Q: The target is Golgi-associated plant pathogenesis-related protein 1, and the binder is a 68-residue miniprotein. Every structure and every verdict on binding here is computed; nothing has been measured.

Target sequence: MGKSASKQFNNEVLKTHNEYRQQHGVPPLKLCKKLNQEAQQYSEALASTRILKHSPESSRGQCGENLAWASYDQTGKEVSDRWYKEIENYNFQQPGFTSGTGHFTAMVWKNTKKMGVGKASASDGSSFVVARYFPAGNVVNQGFFEENVLPPKK

Starting binder, the first current lead: MKKIEFKNLKESDISVEKVKEEFLKNAKNIEFSEEGLNLAIIVDGKLVMLSTEVSDEGIVVYFPVVEQ

Backbone model:
Amino acid sequence: MGKSASKQFNNEVLKTHNEYRQQHGVPPLKLCKKLNQEAQQYSEALASTRILKHSPESSRGQCGENLAWASYDQTGKEVSDRWYKEIENYNFQQPGFTSGTGHFTAMVWKNTKKMGVGKASASDGSSFVVARYFPAGNVVNQGFFEENVLPPKK
Amino acid sequence: MKKIEFKNLKESDISVEKVKEEFLKNAKNIEFSEEGLNLAIIVDGKLVMLSTEVSDEGIVVYFPVVEQ
Repeated sequence: MGKSASKQFNNEVLKTHNEYRQQHGVPPLKLCKKLNQEAQQYSEALASTRILKHSPESSRGQCGENLAWASYDQTGKEVSDRWYKEIENYNFQQPGFTSGTGHFTAMVWKNTKKMGVGKASASDGSSFVVARYFPAGNVVNQGFFEENVLPPKK
Repeated sequence: MKKIEFKNLKESDISVEKVKEEFLKNAKNIEFSEEGLNLAIIVDGKLVMLSTEVSDEGIVVYFPVVEQ
């Protein structure tokens, strides 16, 4: 039942991610059923507590994770656009991790191959979105951001 | 600005001090203002997933689990 709506949401997230990735000259992601299932399960946990925190399973699974919250039901495009907007804070002349860029860099990480995404609503109408990425991005060691977060094509 | 703490949620053979040292070498602006972010770092050839918790008092960076 909710799977039909979730499928449309997941496809919209993937499409928007891959449009941005194409602008950065990196290969497209593929949806992964296991990552979708895990992301969906965690989004339901977040909706039950209404506390936005990174999951232990993401850390143990060696996957990257983006989270989002809104007081209303979110579309896949608007969540993806909100994460991508952090490009405005990213300095391509000094690649590396900086505050307010981590959602963007996770989205466009060159070496990430697949993703999953889930969304759950809380009883007050708010929504929680979880995206997971494999292999994990945002590896902070020297050189990794430079190699994986490419500037956009003109 | 904000203080940054590093915590291991589960005992591991990777020290908090070593993770902090490696992280600080590679991150110039450590002020975290976003939620829902995981980072990763390689320490002694092992990939360690980091997560963050942001509060009024500062930022806590966790590396919660290393597989046995």

Q: Does Leu37→Val plus Ile41→Leu, the first in a loop and the second in strand 2, leave binding intact?

A: Yes, it is predicted to be essentially untouched, so the starting design stays the current lead. Leu37 packs against the target's Phe97; Val37 instead packs on Gly102 and His103, and its backbone hydrogen-bonds to His54. Residue 41 rests on Val140 either way. Both positions stay hydrophobic, which probably explains the small effect.

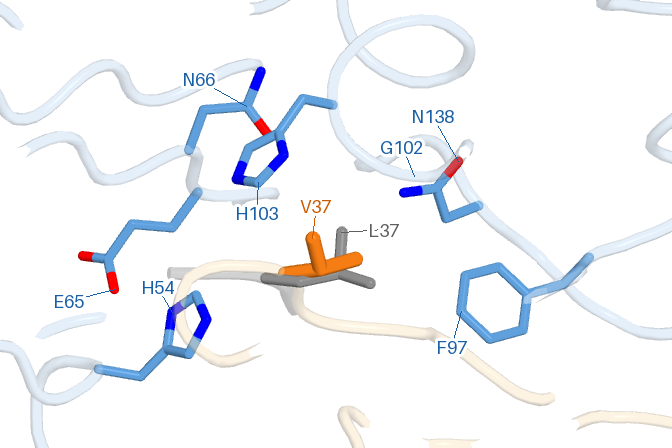
Leu37→Val, with the old side chain gray, the new one orange and target residues including His54, Phe97 and His103 blue. The close-ups each come from a single predicted structure, whose polar contacts are dashed; the description keeps to bonds found in a majority of the models.

Q: Could I trouble you to assess whether Glu31→Asn plus Gly36→Lys, both in loops, turns this into a better or a worse binder?

A: Neither; the prediction is comparable, and the lead is unchanged. Glu31 offers a backbone hydrogen bond to the target's Ser99, while Gly36 only grazes His54. In the new model the binder shifts: Asn31 pairs backbone to backbone with Phe97 and packs on Thr98, Lys36 makes no steady contact, and Asn38 no longer packs on Glu65. New contacts from Asn29 and Ile30 may offset what is lost.

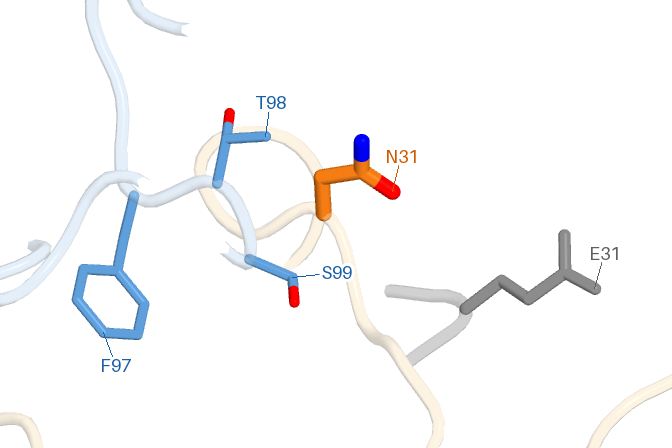
Glu31→Asn near target residues Phe97, Thr98 and Ser99, with the old binder laid onto the new pose.

Q: True or false: with Asn38→Lys in a loop plus Thr52→Gly in strand 3, the binder no longer binds the target as well as the current lead.

A: True; it is predicted to bind far less well, and the lead stays. Asn38 packs on the target's His54 and Glu65, whereas Thr52 has no steady contact. The variant settles into no reliable pose, so there are no new contacts to compare, and the pair doesn't show which mutation is responsible.

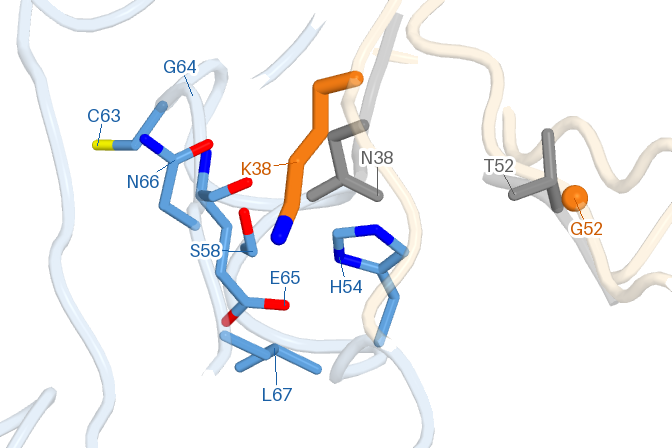
Asn38→Lys and Thr52→Gly laid onto the earlier design's pose, near target residues His54, Glu65 and Asn66.

Q: If Glu22→His plus Lys28→Val were made, both in helix 1, would you call the result a stronger or weaker binder?

A: Weaker, by a large predicted margin, so the lead stays. Glu22 hydrogen-bonds to the target's Asn141; Lys28 touches nothing steadily. With both changed, the model can't place the binder reliably. The contacts don't explain so large a drop, and the two effects can't be separated.

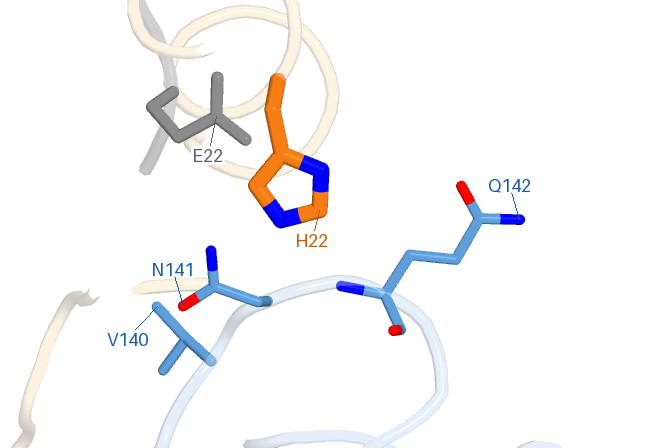
Glu22→His near target residues Val140, Asn141 and Gln142.

Q: Does the Asn29→Glu variant, changed in helix 1, still hold onto the target as well as before?

A: Yes, and even better by prediction, so Glu29 joins the current lead. Before and after, residue 29 makes only slight contact with the target's Ser99. The mutation adds a negative charge, but the contacts don't explain the gain.

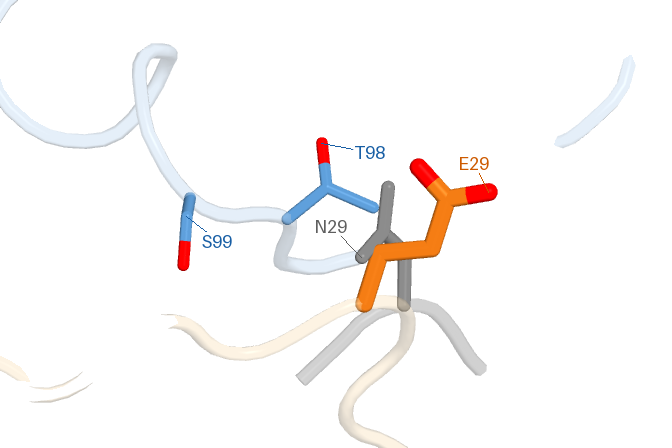
Asn29→Glu near target residues Thr98 and Ser99.

Q: Would you be able to tell me whether Glu5→Lys in strand 1 plus Asn38→Leu in a loop damages the interface between this binder and the target?

A: Yes, binding is predicted to suffer, and the lead stays. Asn38 packs on the target's His54, Gly64 and Glu65, and its side chain hydrogen-bonds to the backbone of Glu65. Leu38 keeps only the His54 packing. Its side chain can't hydrogen-bond, a likely part of the loss. Residue 5 has no steady contact in either model, though its share remains untested.

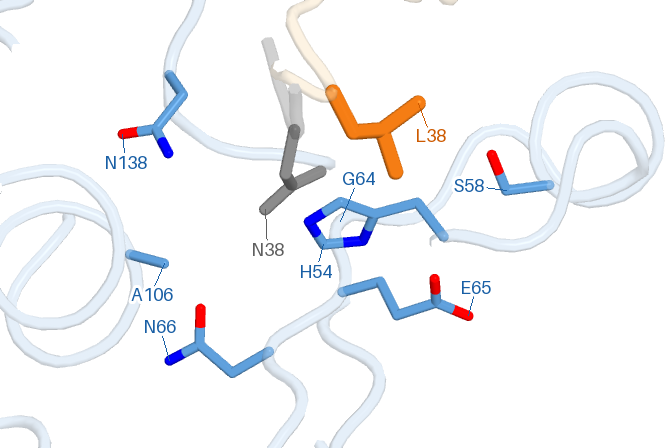
Asn38→Leu near target residues His54, Gly64, Glu65 and Asn138.

Q: Does Ile41→Leu in strand 2 plus Pro64→Trp in strand 4 leave binding intact?

A: Yes, and it is predicted to improve it; both mutations enter the current lead. Leu41 still packs on the target's Val140. Pro64 packs on Ser59 and Arg60, while Trp64 covers Glu57 and Gly61 and its side chain hydrogen-bonds to the backbone of Gly61. The larger aromatic ring, with its polar NH, may account for the gain, though the pair doesn't isolate it. In exchange, Glu22 loses its bond to Asn141 and Leu47 its packing on Gln62.

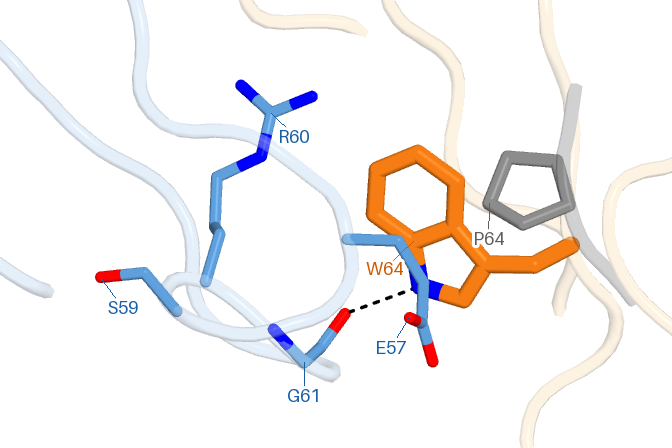
Pro64→Trp near target residues Glu57, Ser59, Arg60 and Gly61.

Q: Could I trouble you to assess whether Glu34→Leu in a loop plus Leu39→Tyr in strand 2 turns this into a better or a worse binder?

A: A much worse binder, according to the prediction, so the lead stays. Glu34 lightly touches the target's Ile51, Leu52 and Lys53; Leu39 packs on Phe97 and Val140. The variant finds no dependable pose. Tyrosine may be too large or too polar for Leu39's place, but Glu34→Leu could equally be at fault.

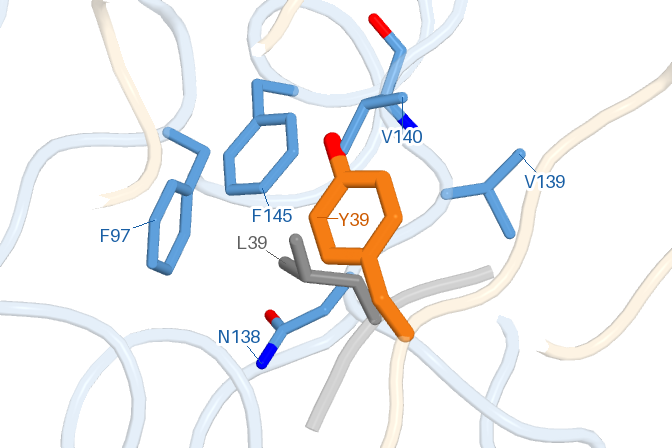
Leu39→Tyr laid onto the earlier design's pose, near target residues Phe97, Val139 and Val140.

Q: True or false: with Glu31→Arg in a loop plus Leu39→Asn in strand 2, the binder no longer binds the target as well as the current lead.

A: True, it is predicted to bind less well; the lead stays. Residue 31 keeps its backbone hydrogen bond to the target's Ser99 and its packing there. Asn39 still reaches Val140 and adds Asn138, but gives up Phe97, which Ile30 also leaves. Putting a polar side chain in a hydrophobic spot plausibly contributes, though the pair leaves this unproven.

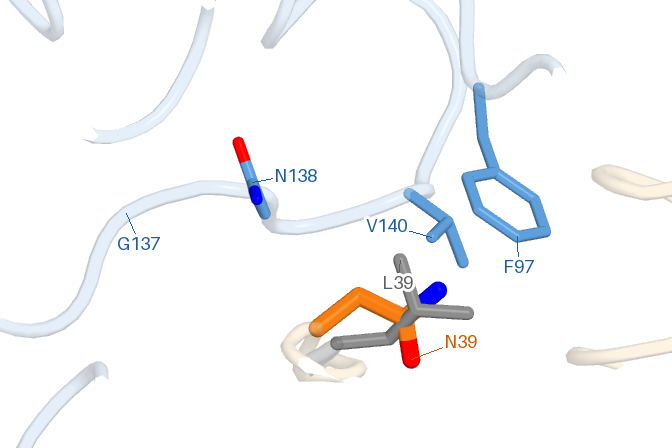
Leu39→Asn near target residues Phe97, Asn138 and Val140.

Q: If Leu47→Lys were made in strand 3, would you call the result a stronger or weaker binder?

A: Weaker, and by a lot, in the prediction; the lead stays. Leu47 has no steady contact with the target in this lead, and the lysine variant gives no trustworthy pose. The contacts therefore don't explain the drop.

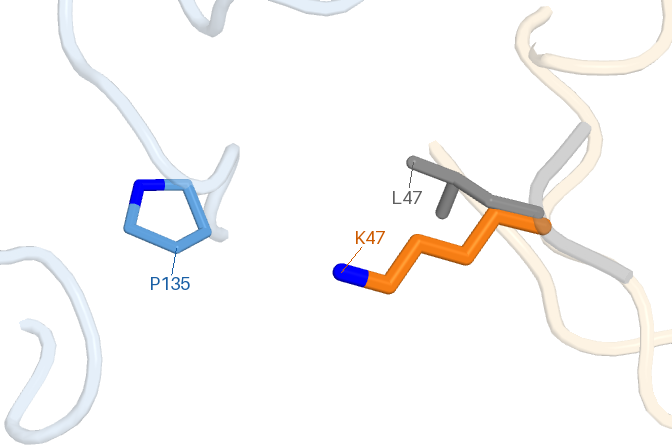
Leu47→Lys laid onto the earlier design's pose, near the target's Pro135.

Q: Does the Glu29→Arg variant, changed in helix 1, still hold onto the target as well as before?

A: Yes, just as well by prediction, so Glu29 stays in the lead. Glu29 lightly touches the target's Ser99; Arg29 lightly touches Gln94, Thr98 and Ser99. Since reversing the charge changes so little, a negative charge is probably not essential here.

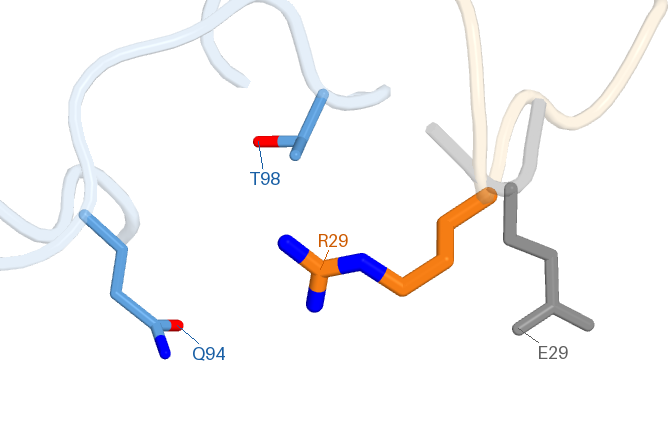
Glu29→Arg near target residues Gln94 and Thr98.

Q: Would you be able to tell me whether Leu41→Val in strand 2 damages the interface between this binder and the target?

A: No, binding is predicted to hold at about the same level, and the lead keeps Leu41. Both side chains pack on the target's Val140, although neighbouring Ile42 loses its packing on Asn141. A somewhat smaller hydrophobic side chain seems to suffice.

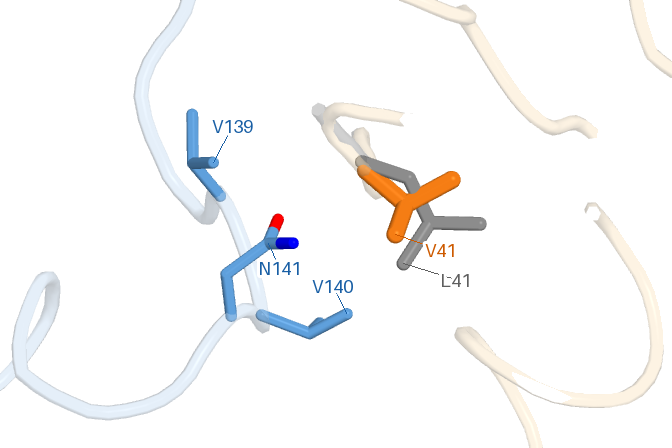
Leu41→Val near target residues Val139, Val140 and Asn141.

Q: Does Glu34→Tyr plus Leu37→Gln, both in loops, leave binding intact?

A: No, it is predicted to impair binding, and the lead stays. Tyr34 loses Glu34's light touch on the target's Ile51, Leu52 and Lys53. Gln37 packs on Phe97, where Leu37 only brushed His54 and Arg60, and Asn38 gains a hydrogen bond to Arg60. Against that, Glu35 loses its backbone pairing with His54 and Glu31 its packing on Ser99. Those losses may outweigh the gains; neither mutation is isolated.

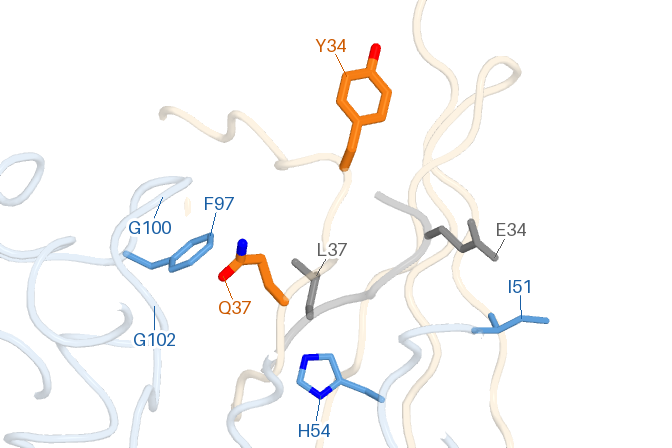
Leu37→Gln and Glu34→Tyr near target residues Ile51, His54 and Phe97.

Q: Could I trouble you to assess whether Ala40→Glu plus Ile42→Thr, both in strand 2, turns this into a better or a worse binder?

A: A far worse binder, the prediction says; the lead stays. Ala40 packs on the target's Val139 and pairs through its backbone with Asn138 and Val140. Ile42 packs on Val139, Asn141 and Phe144, with a backbone hydrogen bond to Asn141. No reliable pose survives the double change. A charge at 40 and a smaller, more polar side chain at 42 both suit this hydrophobic patch poorly, a likely reason that doesn't separate them.

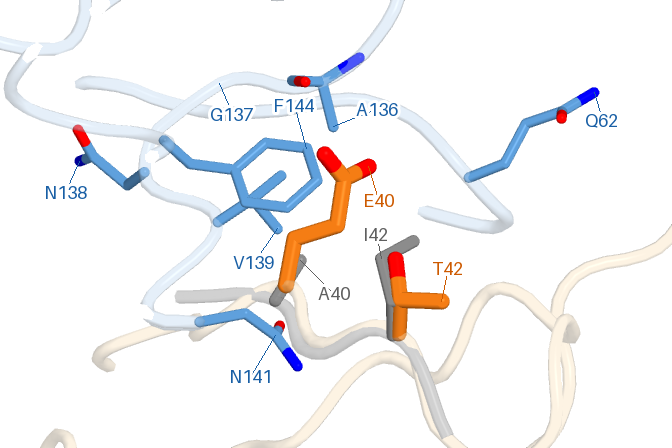
Ala40→Glu and Ile42→Thr laid onto the earlier design's pose, near target residues Val139, Asn141 and Phe144.

Q: True or false: with Glu34→Tyr in a loop plus Met49→Leu in strand 3, the binder no longer binds the target as well as the current lead.

A: True; predicted binding is far weaker, and the lead stays. Met49 packs on the target's Gln62 and Ala136; Leu49 keeps only Gln62. Tyr34 just touches Leu52, and Glu31 loses its packing on Ser99. These modest losses don't fully explain so large a fall, and the pair leaves the blame shared.

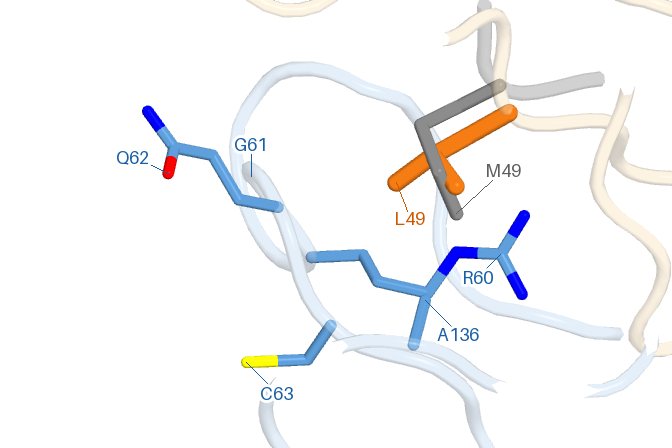
Met49→Leu near target residues Gln62 and Ala136.

Q: If Leu9→Tyr were made in a loop, would you call the result a stronger or weaker binder?

A: Neither; it is predicted to be comparable, and Leu9 stays in the lead. Leu9 only skims the target's Glu57, while Tyr9 packs on Pro56. The extra aromatic contact brings no clear predicted benefit.

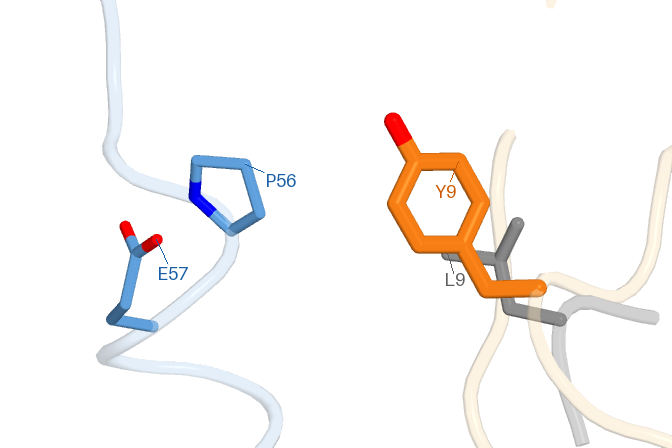
Leu9→Tyr near target residues Pro56 and Glu57.

Q: Does the variant with Asn26→Ile in helix 1 plus Leu47→Lys in strand 3 still hold onto the target as well as before?

A: Yes, and even better by prediction, so both mutations join the current lead. Ile26 keeps the packing on the target's Val140 but gives up Asn26's contact with Asn141 and its side-chain hydrogen bond to the backbone of Gln142. Lys47, where leucine had no steady contact, now hydrogen-bonds through its side chain to the backbone of Ala136. Glu29 also gains packing on Thr98 and a backbone pairing with Ser99. Leu47→Lys alone was predicted to do far worse, so its benefit appears to depend on its partner; Asn26→Ile alone is untested.

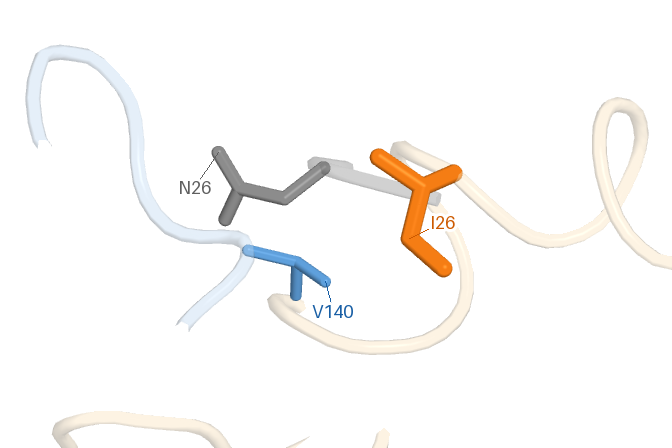
Asn26→Ile near the target's Val140, with the old binder laid onto the new pose.

Q: Would you be able to tell me whether Ala27→Phe in helix 1 plus Leu41→Val in strand 2 damages the interface between this binder and the target?

A: Yes, binding is predicted to suffer badly; the lead stays. Ala27 has no steady target contact, Leu41 packs on the target's Val140, and the variant has no dependable pose. Leu41→Val was nearly neutral alone in an earlier lead, so suspicion falls on the much bulkier Phe27, without proof.

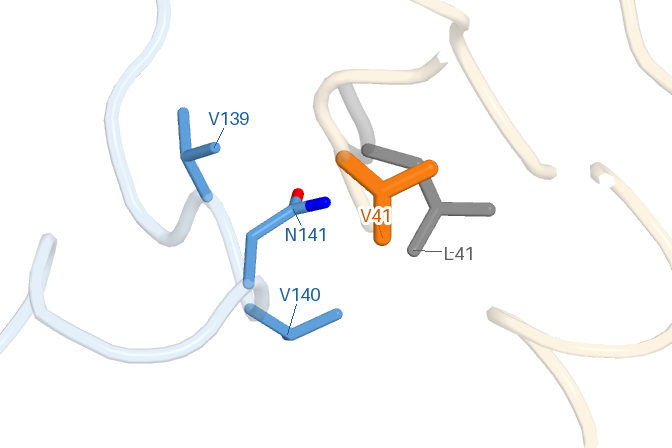
Leu41→Val laid onto the earlier design's pose, near target residues Val139, Val140 and Asn141.

Q: Does Asn8→Leu in strand 1 plus Leu41→Val in strand 2 leave binding intact?

A: No, it is predicted to impair binding severely, and the lead stays. Asn8 has no steady contact with the target; Leu41 packs on the target's Val140. Again no reliable pose emerges. Given the earlier near-neutral result for Leu41→Val, replacing polar Asn8 with a hydrophobic residue is the likelier problem, but the contacts don't show why.

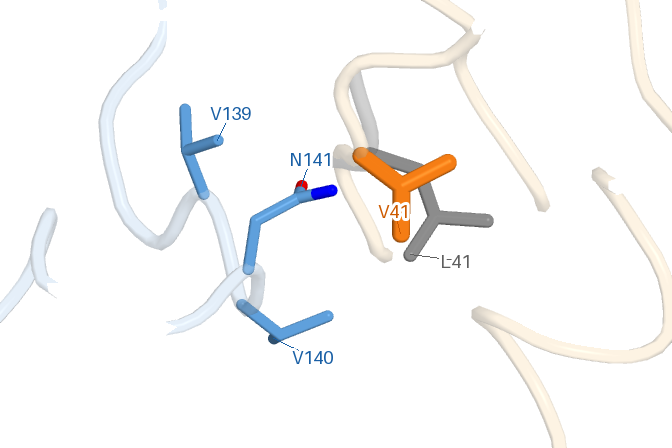
Leu41→Val laid onto the earlier design's pose, near target residues Val139, Val140 and Asn141.

Q: Which design is the overall best, and how does it compare with the start?

A: It is the lead carrying Asn26→Ile, Asn29→Glu, Ile41→Leu, Leu47→Lys and Pro64→Trp, predicted to be far better than the start.

Final binder: MKKIEFKNLKESDISVEKVKEEFLKIAKEIEFSEEGLNLALIVDGKKVMLSTEVSDEGIVVYFWVVEQ

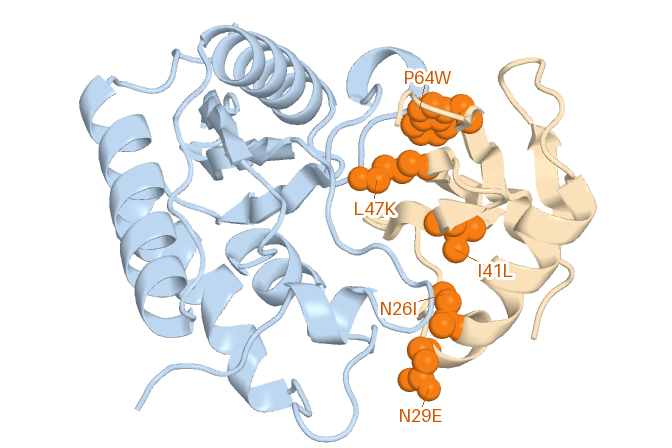
The whole final complex, with the target pale blue, the binder pale orange and the side chains that differ from the start as orange spheres.

Q: What does this target want from a binder?

A: The predictions favor a hydrophobic strand 2. Leu39, Ala40, Leu41 and Ile42 meet the target's Phe97, Val139, Val140 and Phe144, with backbone hydrogen bonds to Asn138, Val140 and Asn141. Position 41 accepts different aliphatic side chains. Polar or larger replacements at 39, and Glu40 with Thr42, appear only in losing pairs, so they are best avoided, with some doubt about each one.

Around that strand, keep Asn38, whose side chain can hydrogen-bond to the backbone of Glu65; lysine and leucine both fared worse there, each alongside another mutation. A tryptophan at 64 looks favorable against Glu57, Arg60 and Gly61, and Ile26 with Lys47 looks favorable as a pair, but Lys47 shouldn't be assumed to work alone. Position 29 tolerates either charge, and position 9 accepts leucine or tyrosine.

Keep Glu34 and Met49 as well: every pair that changed them lost ground, though none isolates either. Finally, a residue without target contacts isn't automatically free to change, as the losing pairs with Phe27 and Leu8 suggest.